Engineer: The target is a lipocalin family protein from Flavobacteriaceae, possibly a single domain of it: MKQLTRIFLALSIGIFFSCTSDDDSTSPSLSNAELIIGSWTWTAQSENGVTEDLSNCNLLETYVYNGTQAEQTDYYGDACDQSYSSTENYSIDGNILTFSDVDDETDFYSEEIIELNATTLKLKYVETYQSETFTYIDTYTKIN

The starting design is a 90-residue minibinder: KIPVRVISRLSDVERVARRLRLKYGPDVKAVILLSVGEEDREEVERLVEESGGESFEVEVNGLKVSVFPFDEGESVDPERDLALAIVLAQ

The two are predicted to dock like this:
């Protein structure tokens, strides 16, 4: 009688110990705000799941995030060797990336971060027009 | 502010215009500066001539976007070219 009771308690304690020895000292993950910092090239685009080609000059476009501002550089000309740059403020709240005008923060728009790691950034945004939904996904690759 | 994109293919104009409307809303006035290469020159010249000016207009999903073509060998001067494009889009 006593021996059976002790065995059941020991099994229960052993199970709990096994669960509690599973590690809560995991390495901290980087936030989206930390991961996005750096330079990116535009490498793919799609509309409603259909991939659309990028031009040779589009493949050179660069997107630089510094912690508070994002700079986009477009390229043009025969050899894509002329450029035009523009800058916006940005902020990240969870998976929502918001861009605003440098001179007027009430002029803003947002995109969803659906993938962000050390090499890949995917941004999604959705609009409805005349009861049709348009979903855009842009893929960017980190510049090393 | 008036959003501006610089692009290099006439075939991209409608897609870029649609994205400007999606980003900035249907009431935004937006401008595309189109760097014209040899492949697009004849069609762009036709569009400009039909408009009677130095630019043409594209309508996508109810948004009218002014397209200002320039030769691909020229550079964009944002202070001059953007100011002129804004005036003409008014």

Analyst: All structures and binding outcomes here come from computation, not from measurement.

Engineer: The first candidate combines R18F in the binder's first helix with N61A in a loop. How does its predicted binding compare with the start?

Analyst: The start has no reliable placement on the target, so neither old residue has known partners. The candidate is predicted to bind worse. It also lacks a reliable placement, leaving no contacts to explain the decline, and the two substitutions can't be judged separately. The start remains the baseline.

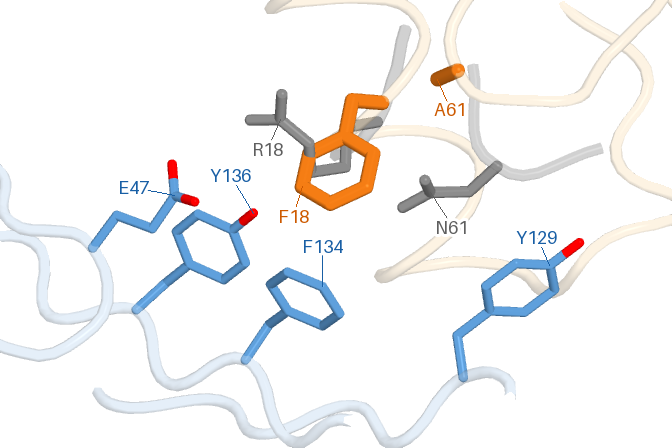
R18F and N61A with target E47, Y129, F134 and Y136, showing old side chains in gray, new ones in orange and target residues in blue. In every panel, a dashed line is a polar contact in that particular model; only those that persist from model to model count as bonds in the text.

Engineer: Take N61F alone, at that same loop position. Does it lose predicted affinity?

Analyst: No, it gains a great deal. The binder now has a credible pose, with F61 against target E127, Y129 and F134. A large aromatic ring probably anchors the loop on this aromatic patch in a way that a small, polar asparagine cannot. N61F enters the baseline.

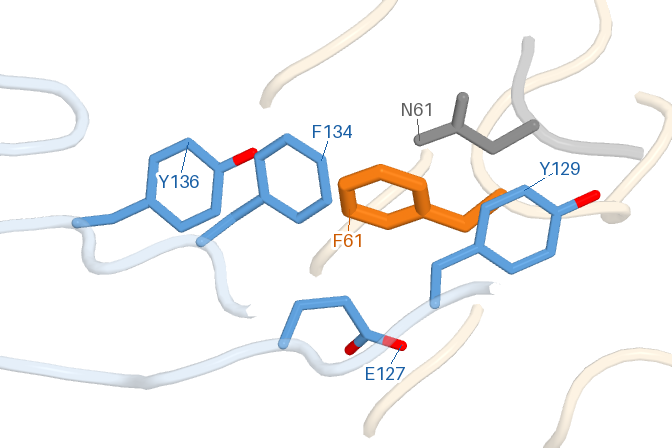
N61F with target E127, Y129, F134 and Y136.

Engineer: Next door, the binder's G62 only grazes target Y129. Would you class G62W as enhancing, reducing or neutral for affinity?

Analyst: Strongly affinity-reducing in the prediction. W62 does rest against Y129, and the backbone of binder V6 gains a hydrogen bond to target D74, but binder K23 loses target D101, D107 and F108. The loop may need glycine's flexibility, or the bulky ring may displace the binder. G62 stays.

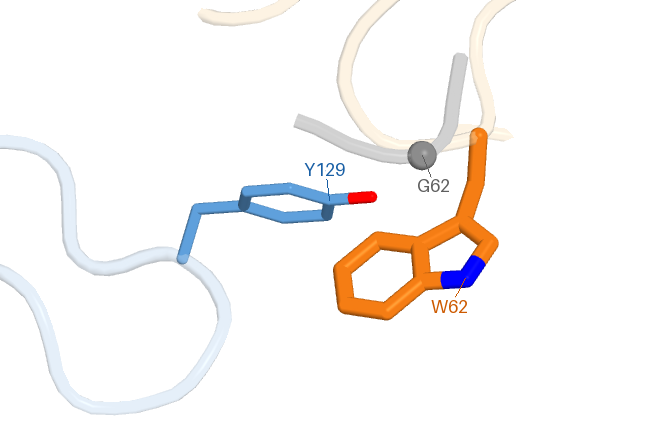
G62W with target Y129.

Engineer: In the first helix, the binder's R19 hydrogen-bonds to target Y63, lies against Y125 and forms a salt bridge with D138. Should I prioritize R19K?

Analyst: Yes, predicted binding rises. K19 gives up Y63, keeps Y125 and D138, and adds a salt bridge to target E111. Lysine preserves the positive charge, and its compact tip may fit better between these acidic side chains. R19K is carried forward.

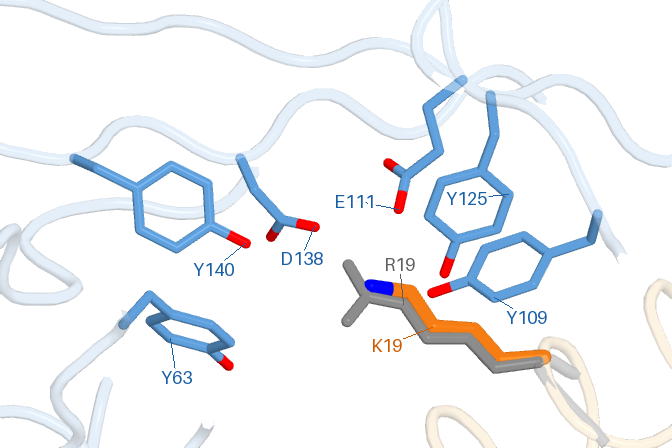
R19K with target Y63, E111, Y125 and D138.

Engineer: The binder's loop residue S8 touches target C57 and Y76, while its L22, in the first helix, touches Y125 and E127. What's the verdict on S8A with L22F?

Analyst: Favorable: modelled binding improves. A8 keeps the same partners, and F22 sits against target Y109, E111 and Y125. Elsewhere, binder R5 gains salt bridges to target E61 and D74, and binder D12 a hydrogen bond to target S55. The binder's K1, K19 and K23 lose their bridges to target D107, D138 and E88, respectively. A ring plausibly suits the tyrosines, and alanine the nonpolar contact, but neither can take the credit alone. Both join the baseline.

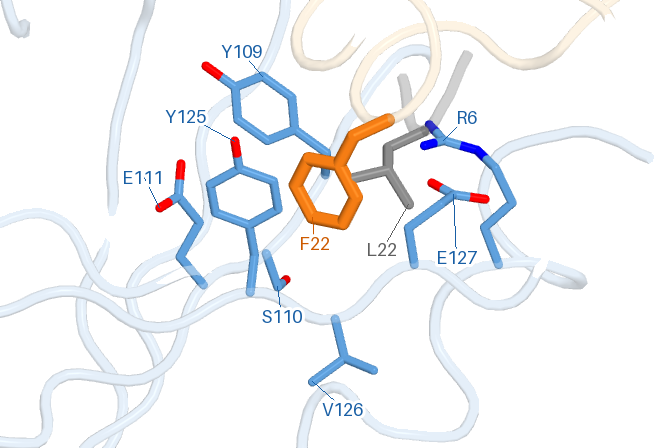
L22F with target Y109, E111, Y125 and E127.

Engineer: The binder's loop residue V76 lies against target Y76 and makes a backbone hydrogen bond to it. Its L82, in the third helix, has no lasting target contact. How does V76I with L82E compare with the baseline?

Analyst: It is predicted to bind much worse. Neither new residue holds on to the target. Binder R5 loses its salt bridges and D12 its bond to target S55, though binder K23 regains target E88. A charge replacing leucine might disturb the binder's own core, but this pair alone can't assign blame. Neither is kept.

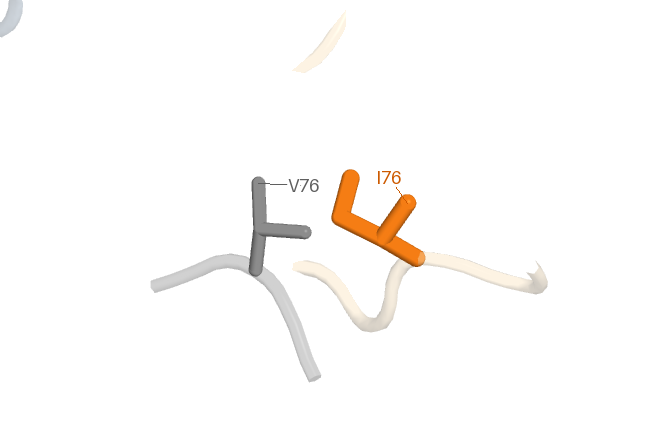
V76I, with the old binder overlaid on the new pose and no target residue near enough to draw.

Engineer: Also in the third helix, the binder's R80 has no persistent partner on the target. Does R80V cost affinity?

Analyst: Yes, predicted affinity falls. V80 makes no steady contact either. Binder R18 gains a hydrogen bond to target Y136, while binder R5, D12 and R21 lose contacts with target E61, S55 and E127, respectively. The effect looks indirect: valine is a poor helix former, and losing a positive charge may matter against so acidic a target. R80 stays.

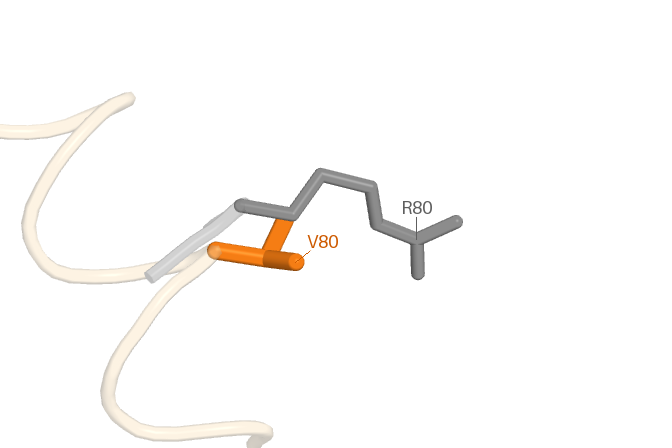
R80V, with no target residue within drawing range.

Engineer: How would you classify V76I by itself, given valine's backbone bond and close contact with target Y76?

Analyst: Neutral for predicted affinity. I76 preserves both interactions, so there seems to be room for the extra carbon but no reward. That points to L82E, alone or in combination, as the source of the earlier large loss. The baseline keeps V76.

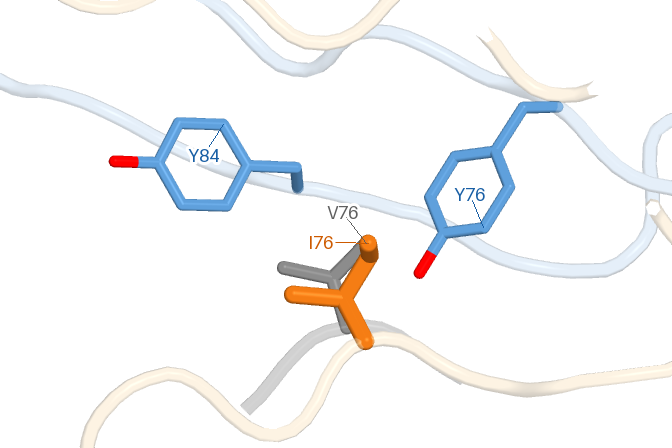
V76I with target Y76 and Y84.

Engineer: The binder's R9, in a loop, just brushes target S55. Is R9H worth prioritizing?

Analyst: Not particularly, as expected binding is about the same. H9 settles against S55 and hydrogen-bonds to target N56. These polar contacts may do little more than replace interactions with water. R9 is retained.

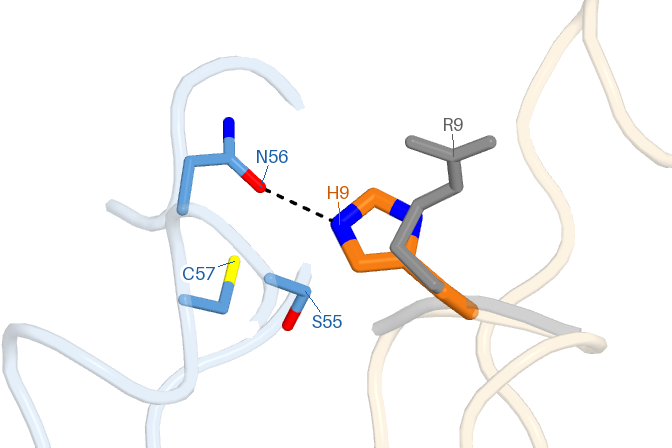
R9H with target S55, N56 and C57.

Engineer: The binder's F22 rests on target Y109, E111 and Y125. What's the verdict on F22I?

Analyst: Very unfavorable, with much weaker predicted binding. I22 still reaches Y109 and Y125 but exchanges E111 for E127. Binder R5 and D12 lose their links to target E61, D74 and S55, and gains by binder R18, K19 and K23 don't compensate. With the leucine version also behind, though in a paired change, this site seems to prefer a flat aromatic ring to an aliphatic chain. F22 stays.

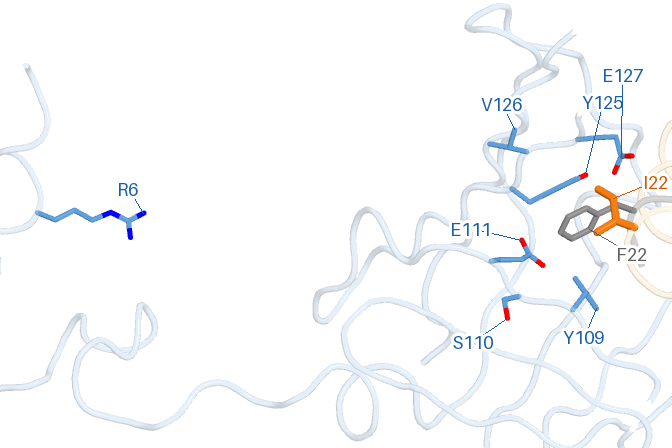
F22I with target Y109, E111, Y125 and E127.

Engineer: The binder's loop residue D27 has no stable contact with the target. How does D27E compare with the baseline?

Analyst: It binds worse in the model. E27 finds no partner either. Binder K23 picks up target E88, while binder R5 loses its salt bridges and D12 its bond to target S55. The contacts don't show why so small a change has these distant effects. D27 remains.

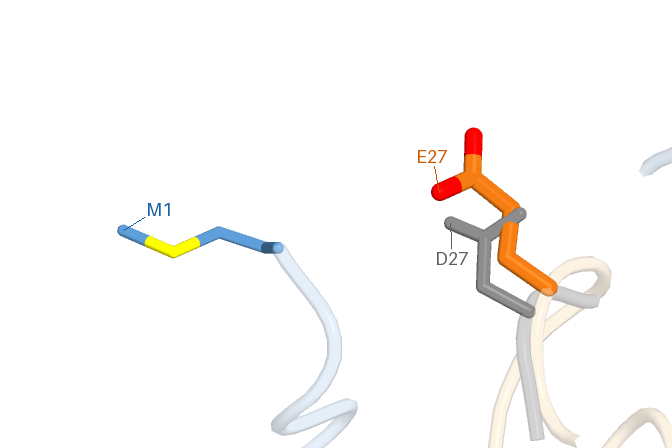
D27E with target M1.

Engineer: The binder's S11 is in the first helix but makes no lasting target contact. Does S11E lose affinity?

Analyst: No, predicted affinity is preserved, although the pose shifts. E11 stays free of the target. Binder V4 replaces V6 against target Y84, V6 gains a backbone bond to target N58, and binder D12 comes near the like-charged target E52. Binder R5 loses its salt bridges here too, which suggests they are not indispensable. The baseline is unchanged.

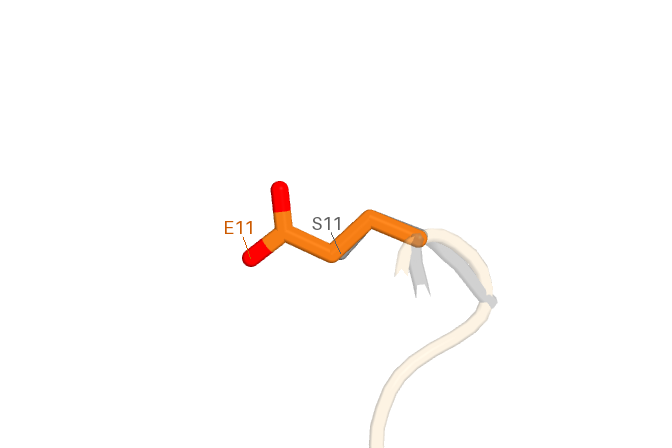
S11E, with the old binder superimposed on the new pose and no target residue close enough to show.

Engineer: Now combine R9H and V76I, where the binder's arginine skims target S55 and its valine holds target Y76. Enhancing, reducing or neutral?

Analyst: Neutral, by the prediction. H9 touches S55 without the bond to target N56, and I76 touches Y76 without the backbone bond. Those hydrogen bonds apparently count for little, and the two substitutions offer no more together than apart. Neither is adopted.

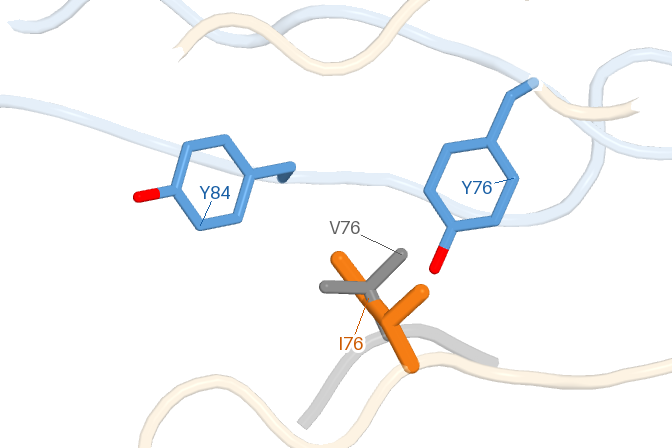
V76I, from the paired candidate, with target Y76 and Y84.

Engineer: The binder's E54 sits in a loop with no regular target partner. Should E54D be a priority?

Analyst: There's no particular reason, since computed binding is essentially unchanged. D54 also stays out of contact, and shortening the side chain while keeping its charge presumably leaves the interface alone. E54 stays.

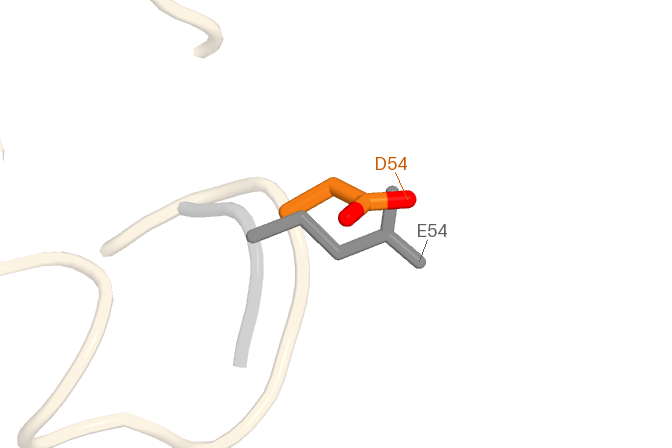
E54D, with no target residue near enough to appear.

Engineer: The binder's F22 lies on target Y109, E111 and Y125, and its F61 on E127, Y129 and F134. What's the verdict on F22I with F61I?

Analyst: Strongly unfavorable: predicted binding is far weaker, and the binder can no longer be placed reliably. F22I is already very costly alone, so the share due to F61I is uncertain. Still, losing the pose fits the idea that the ring at 61 anchors it. Both phenylalanines stay.

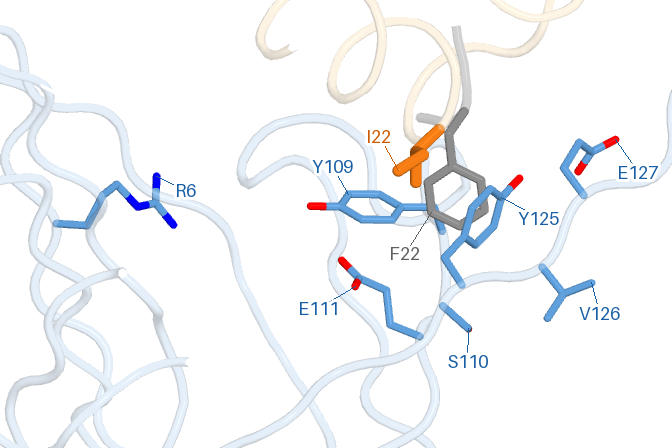
F22I, from the paired candidate, with target Y109, E111 and Y125.

Engineer: The binder's loop residue S75 makes only glancing contact with target Y76 and Q82. How does S75D compare with the baseline?

Analyst: It is predicted to bind comparably. D75 touches the same residues just as lightly, so the added charge probably remains in solvent at the edge of the interface. The baseline keeps serine.

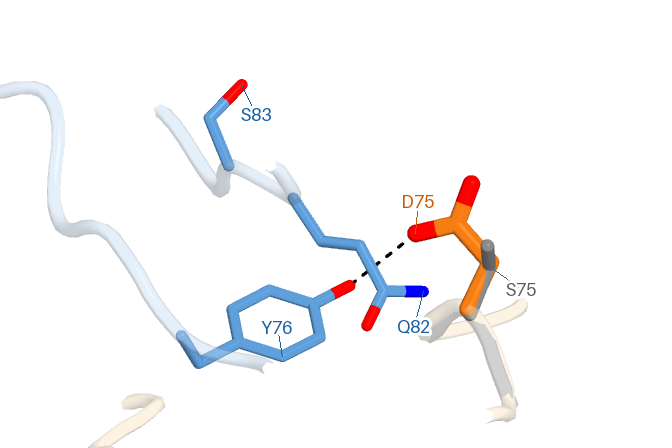
S75D with target Y76, Q82 and S83.

Engineer: In the first helix, the binder's R18 hydrogen-bonds to target Q45, forms a salt bridge with E52 and leans on Y136. Does R18H lose affinity?

Analyst: Yes, affinity is predicted to drop. H18 keeps only a hydrogen bond to Y136. Binder R9 gains contact with target S55, but binder D12 loses its bond there, binder R15 its bridge to target E52, and binder R21 its packing against target E127. Histidine is shorter and mostly uncharged, so it probably can't serve both Q45 and E52. The earlier decline with R18F is consistent, though that came with N61A. R18 stays.

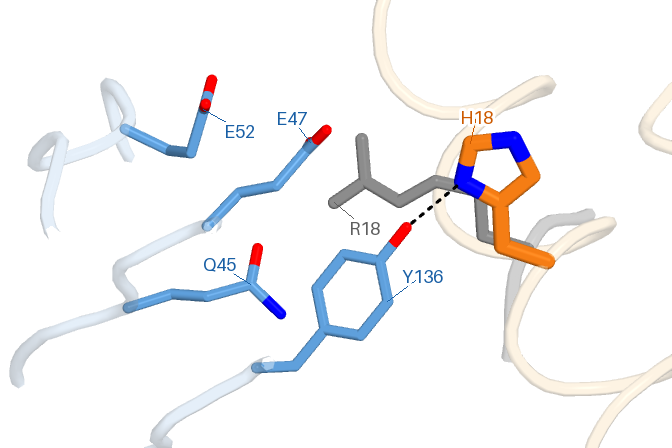
R18H with target Q45, E47, E52 and Y136.

Engineer: Which design comes out best overall?

Analyst: The one carrying S8A, R19K, L22F and N61F. It has a confident modelled interface and is predicted to bind far better than the start: KIPVRVIARLSDVERVARKLRFKYGPDVKAVILLSVGEEDREEVERLVEESGGESFEVEVFGLKVSVFPFDEGESVDPERDLALAIVLAQ

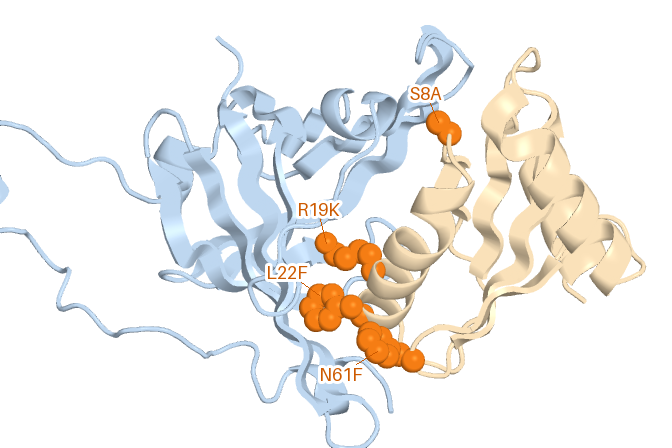
The whole final complex, with the target in pale blue, the binder in pale orange and side chains that differ from the start as orange spheres.

Engineer: What does this target want from a binder?

Analyst: The predictions favor aromatic anchors on its tyrosine-rich strands: binder F61 against target E127, Y129 and F134, and binder F22 against target Y109, E111 and Y125. They also favor long, positive side chains along the first helix, facing the target's acids. Binder R18 pairs with target E52, and lysine at 19, preferred over arginine, pairs with target E111. Binder R15 and R21 reach target E52 and E127, though neither is varied here.

The modelled interface extends through binder D12, bonded to target S55 and N58, and through nonpolar binder residues V6, A8, F70, V76 and P78 around target Y76 and Y84. Isoleucine is tolerated at binder position 76, as are the substitutions tried at 9, 11, 54 and 75.

The predictions argue against isoleucine at binder position 22, tryptophan in place of G62, histidine in place of R18, and probably a charge in place of L82. They also favor keeping the binder's D27 and R80, even though neither steadily touches the target.